Side-chain choices in a minibinder against the toxin RelE

The target was the toxin RelE from Actinomycetota, or possibly one domain of it. Its site combined a helical surface, where hydrophobic residues lay among charged ones, with neighbouring strands.

Target sequence: MTAADSAPYEIALSRRARRNLHEDLPLEVAAAALETIQRAIATNPHRVGKPLDEPFDGFYSARRGTYRIIYRIDAAKHLVEIHSIRHRRDVYHL

Starting binder, a helical protein of 65 residues: MTKRERKARYRRVLRHLAELEALLEAGRGVSARDADDPEIRARVIREFLRFIRRMRRQLRRALAA

Modelled complex:
Amino acid sequence: MTAADSAPYEIALSRRARRNLHEDLPLEVAAAALETIQRAIATNPHRVGKPLDEPFDGFYSARRGTYRIIYRIDAAKHLVEIHSIRHRRDVYHL
Amino acid sequence: MTKRERKARYRRVLRHLAELEALLEAGRGVSARDADDPEIRARVIREFLRFIRRMRRQLRRALAA
Repeated sequence: MTAADSAPYEIALSRRARRNLHEDLPLEVAAAALETIQRAIATNPHRVGKPLDEPFDGFYSARRGTYRIIYRIDAAKHLVEIHSIRHRRDVYHL
Repeated sequence: MTKRERKARYRRVLRHLAELEALLEAGRGVSARDADDPEIRARVIREFLRFIRRMRRQLRRALAA
């Protein structure tokens, strides 16, 4: 089908992302991140985040306030895999 | 962000997590890296469901407070 498909992407959370949301982040931040994922990233993942350079080719970073969401897009499967959610200062270590 | 706005976000997130839980219970939502081995896929789904249920409990508790 065309690349202009507007259906929301399916979301997968990696084991690291699940740990970030459950253990590492305050609940208010985790809820905000989950909402950004569902409402913004799932809807328009190519525009919401910016692609990262080597050595992180294929990853995107979406910034929201004090945190960033790192993710990959599998367009063939119409799927976004969330890799990690970290405070802004920490994202340079992926 | 006001308390009212925060709780409204919690309710929206709870609805999303419920939809995702139903999808996973139907056997969908598996990342491409884990998809081909049925036993690994089942484990990933179980771990993901455990995470979702835990998050929903936390959000419900916060709404009740």

Every structure and binding outcome here was computed, and none came from an experiment. Each variant was made from the best binder so far, the working design, and compared with it.

The first mutation, V13K, replaced a valine in binder helix 1 that rested against target Ala31, Leu34 and Glu35. It was predicted to weaken binding greatly. The model found no reliable pose, probably because a long, charged side chain could not fit against the target helix.

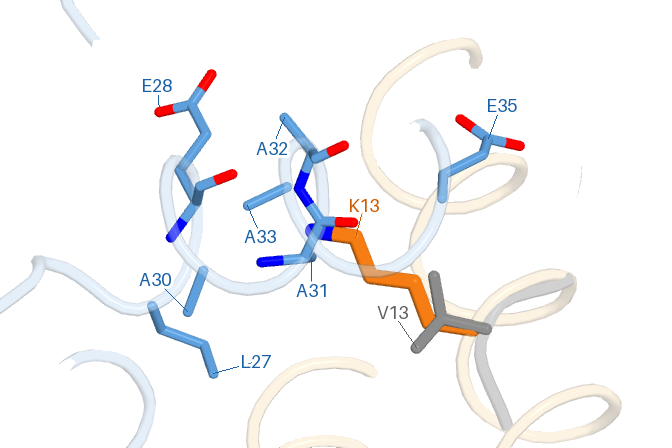
V13K overlaid on the earlier pose near target Ala31, Ala32 and Glu35, with the old side chain gray, the new one orange and target residues blue. Here and below, any dashes link polar atoms that lie close in one sampled model; the discussion ignores those that don't recur across predictions.

V13A shortened the same valine. This variant was superior by the score and became the working design. Ala13 touched only target Ala31, while binder Arg12 and His16 gained packing against Glu35, and His16 against Arg39, although binder Arg9 lost its salt bridge to Glu35. A smaller residue may have let the helices settle together.

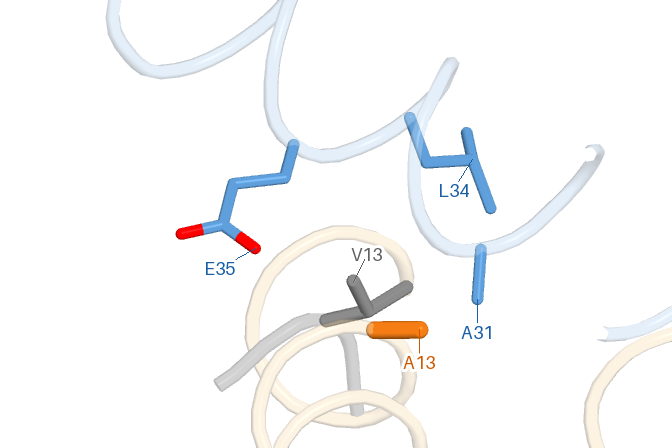
V13A with target Ala31, Leu34 and Glu35.

In binder helix 3, E47L replaced a glutamate that formed a salt bridge with target Arg18. By the model, the variant was far less likely to bind. No dependable complex emerged, suggesting that this basic patch needed an acidic partner.

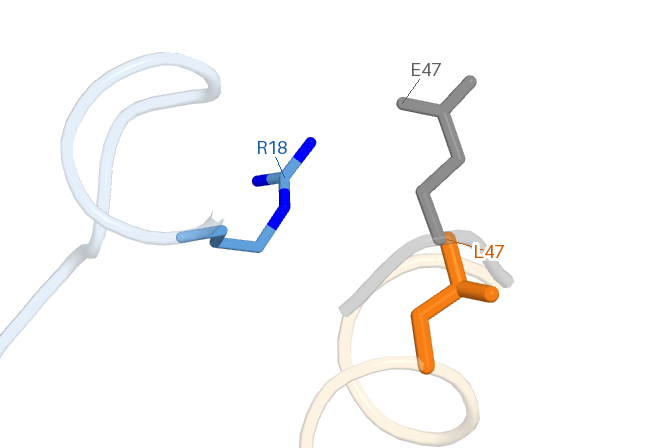
E47L with target Arg18.

F48L changed the adjacent phenylalanine, which lay against target Leu13 and Arg18. The result was markedly inferior by the score. Leu48 retained only Leu13, and binder Gly29 lost its backbone hydrogen bond to target Glu10. Giving up the Arg18 contact with nothing in return may have been the main cost.

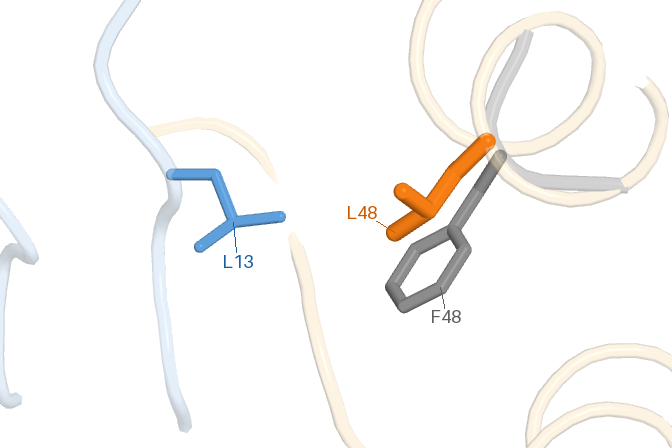
F48L with target Leu13, the earlier binder overlaid on the new pose.

M55T put threonine in place of a helix 3 methionine touching target Leu21 and His22. Predicted binding weakened sharply, and the binder could not be placed with confidence. Short, branched threonine probably lacked methionine's reach and suited the helix less well.

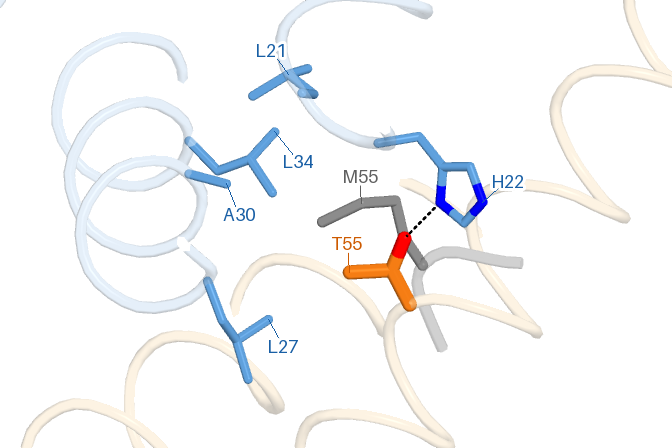
M55T with target Leu21, His22, Leu27, Ala30 and Leu34.

M55P exchanged that methionine for proline. This variant was also far inferior by the score, with no trustworthy pose. Proline presumably sacrificed the same packing and, lacking a backbone amide hydrogen, may have disrupted the helix.

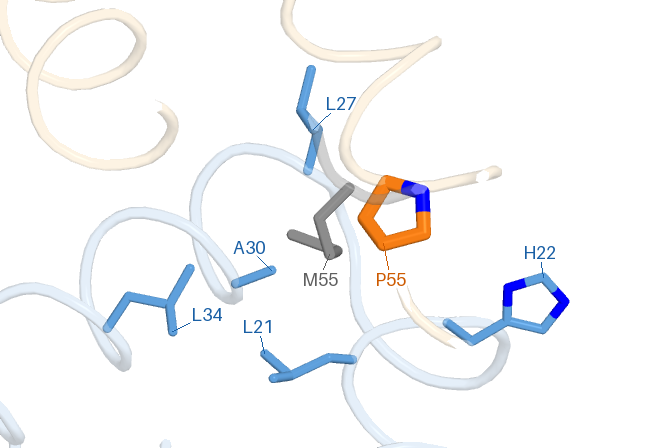
M55P with target Leu21, His22, Leu27, Ala30 and Leu34.

G29L added a side chain to a binder loop glycine whose backbone hydrogen-bonded to target Glu10. The model rated binding much less likely and gave no convincing arrangement. The loop may have needed glycine's small size or its unusual range of backbone angles.

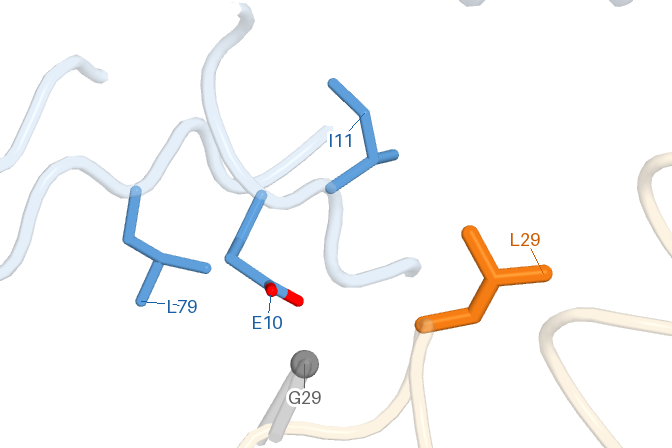
G29L with target Glu10, Ile11 and Leu79.

R9K altered a helix 1 arginine that lay across target Ala31 and Ala32. It was predicted to weaken binding substantially, despite preserving the charge. Lys9 only grazed target Glu35, and the binder shifted. Binder Tyr10 gained a hydrogen bond to target Glu28 but left Leu27 and Ala31, while binder Gly29 bonded to the backbone of target Leu13. Arginine's packing seemed to help hold helix 1 in position.

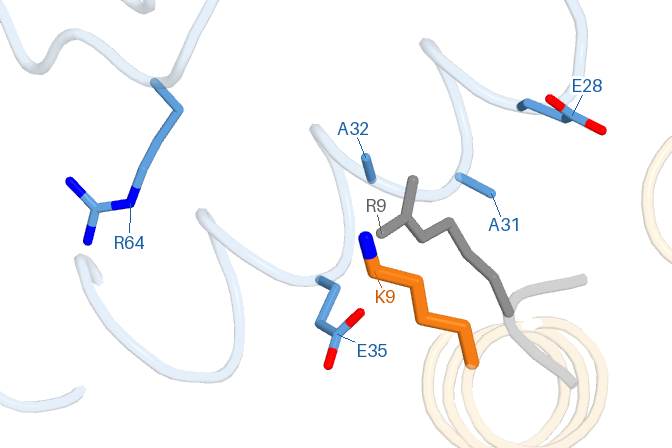
R9K with target Glu28, Ala31, Ala32, Glu35 and Arg64.

F51W enlarged a helix 3 aromatic residue nestled among target Leu13, Arg18, Leu21 and His22. The mutation was predicted to strengthen binding and joined V13A in the working design. Trp51 kept all those contacts except His22 and hydrogen-bonded to the Arg18 backbone, while binder Met1 gained contact with target Glu28. The likely advantage was the indole ring, which offers a hydrogen-bond donor as well as a hydrophobic face.

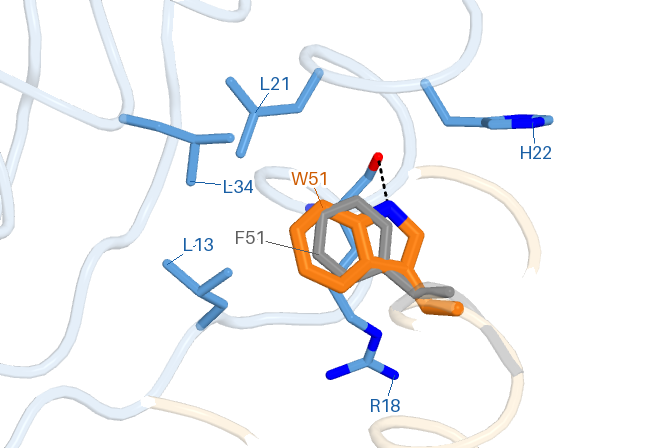
F51W with target Leu13, Arg18, Leu21, His22 and Leu34.

R12H replaced the helix 1 arginine that both packed against target Glu35 and formed a salt bridge with it. The variant was much inferior by the score. His12 scarcely reached Glu35; being shorter and mostly uncharged, it probably could not sustain the pairing.

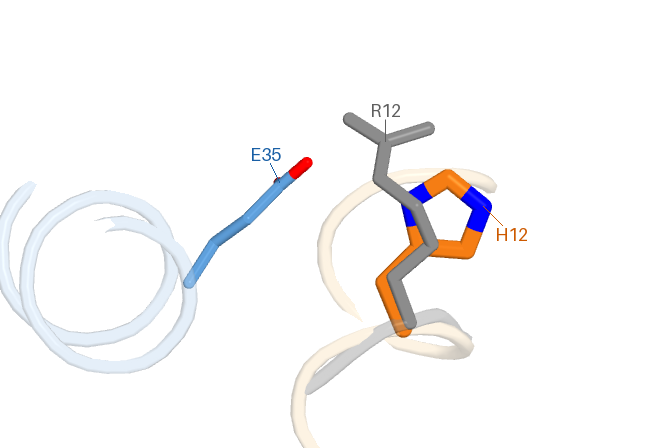
R12H with target Glu35.

Further along helix 1, L20Q changed a leucine in contact with target Ile11 and Gln38. Binding became less likely, by the model. Gln20 hydrogen-bonded to the Ile11 backbone and binder Arg9 regained its salt bridge, but binder His16 lost its packing against target Glu35 and its backbone hydrogen bond with Gln38. The new polar contacts apparently did not repay these losses and that of leucine's hydrophobic surface.

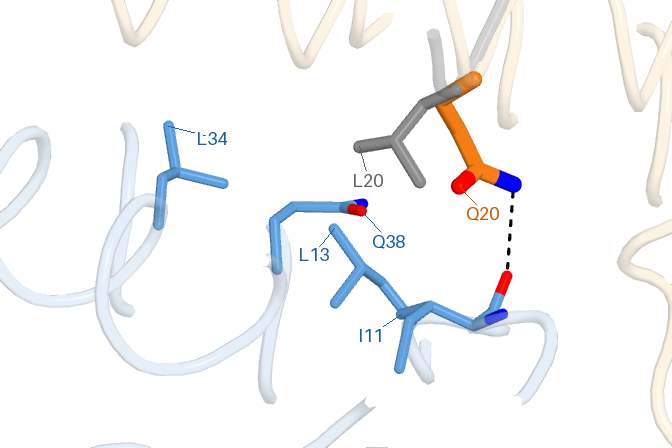
L20Q with target Ile11, Leu13, Leu34 and Gln38.

R9W substituted tryptophan for the binder arginine covering target Ala31 and Ala32. It was predicted to weaken binding severely, and no pose was credible. Together with the lysine result, this suggested that neither bulk nor charge alone could replace arginine's long, flexible chain and flat tip.

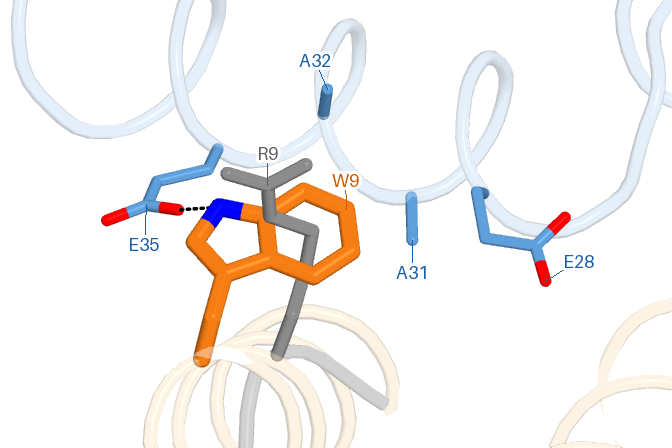
R9W with target Glu28, Ala31, Ala32 and Glu35.

M1V changed the binder's first residue, which leaned on target Glu28. The score was essentially unchanged, and the working design kept methionine. Val1 made only a glancing contact with Glu28, so this terminal interaction probably contributed little.

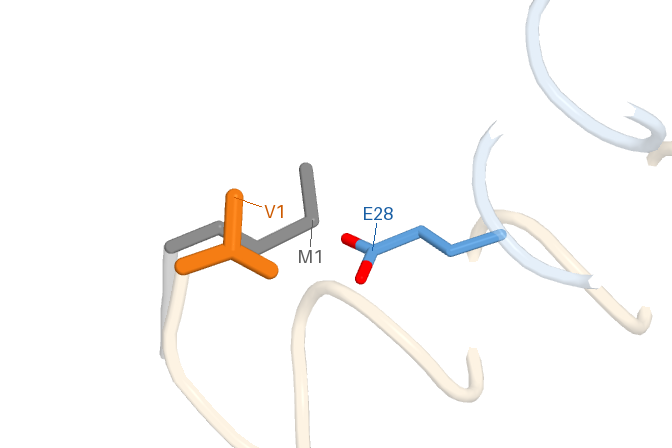
M1V with target Glu28.

R54W replaced a helix 3 arginine resting against target His22. The variant was inferior by the score. Trp54 still touched His22, and binder Met1 lost its seemingly minor contact with target Glu28. These contacts did not readily explain the decline.

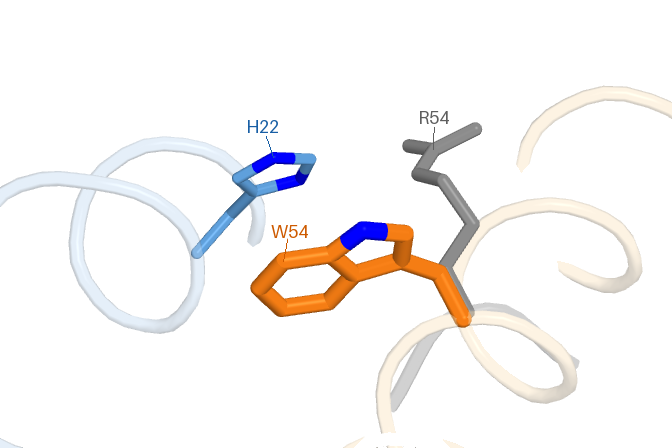
R54W with target His22.

R54N put asparagine in place of the same arginine beside target His22. By the model, binding was about equally likely, and arginine stayed. Asn54 maintained the contact, implying that the position needed neither a positive charge nor a long side chain.

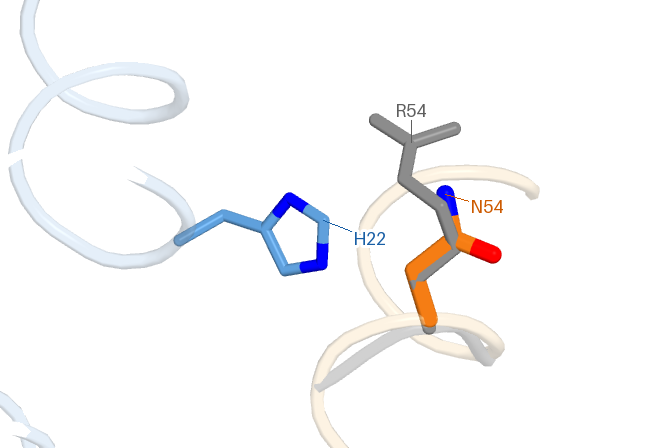
R54N with target His22.

F48S exchanged the binder phenylalanine against target Leu13 and Arg18 for serine. It was predicted to strengthen binding and was carried forward. Ser48 gave up the ring's packing but hydrogen-bonded to Arg18. The bond between binder Gly29 and target Glu10 disappeared, as it had with F48L, so that loss alone could not explain the leucine result. Engagement of Arg18 fitted better: leucine missed it, phenylalanine packed against it, and serine offered it a polar partner.

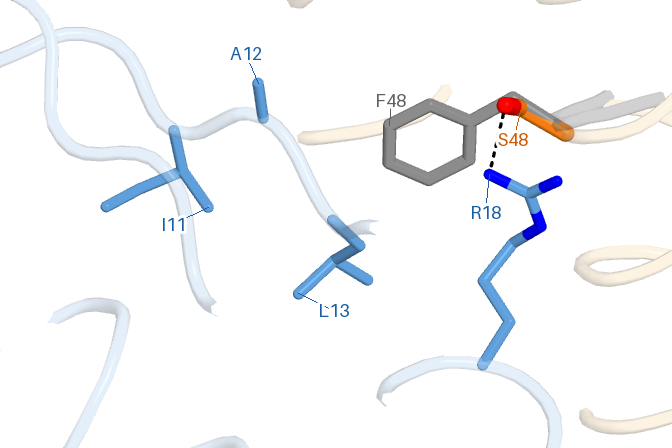
F48S with target Ile11, Ala12, Leu13 and Arg18.

The best design overall was V13A/F48S/F51W, which was far superior to the start by the score and had a confidently predicted interface.

Final sequence: MTKRERKARYRRALRHLAELEALLEAGRGVSARDADDPEIRARVIRESLRWIRRMRRQLRRALAA

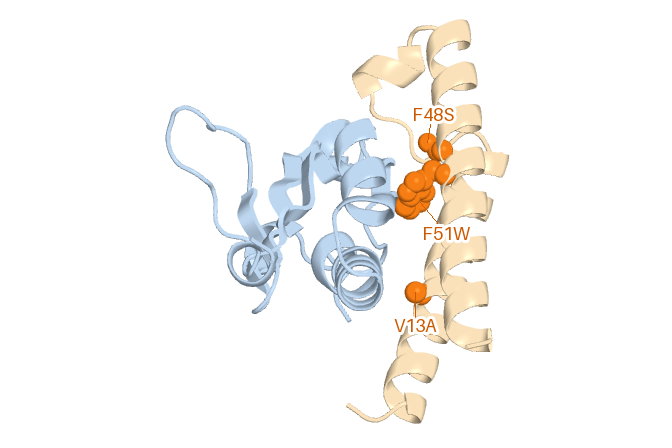
The final complex, with the target pale blue, the binder pale orange and the side chains of V13A/F48S/F51W as orange spheres.

For binder helix 1, the predictions favored a close fit to the target helix: small Ala13 facing target Ala31, Arg9 across Ala31 and Ala32, Arg12 paired with Glu35, and hydrophobic Leu20 against Ile11 and Gln38. Binder Tyr10 and His16 also lined this surface but were never varied. For helix 3, they favored surrounding target Arg18 with an acid at position 47, a small hydrogen-bonding residue at 48 and tryptophan at 51, while Met55 reached target Leu21 and His22.

Binder positions 1 and 54 were more tolerant, accepting valine and asparagine respectively, though tryptophan at 54 was disfavored. The changes to avoid, by the model, were lysine at 13, leucine at 48 or in place of loop Gly29, glutamine at 20, threonine or proline at 55, and the loss of Arg9, Arg12 or Glu47.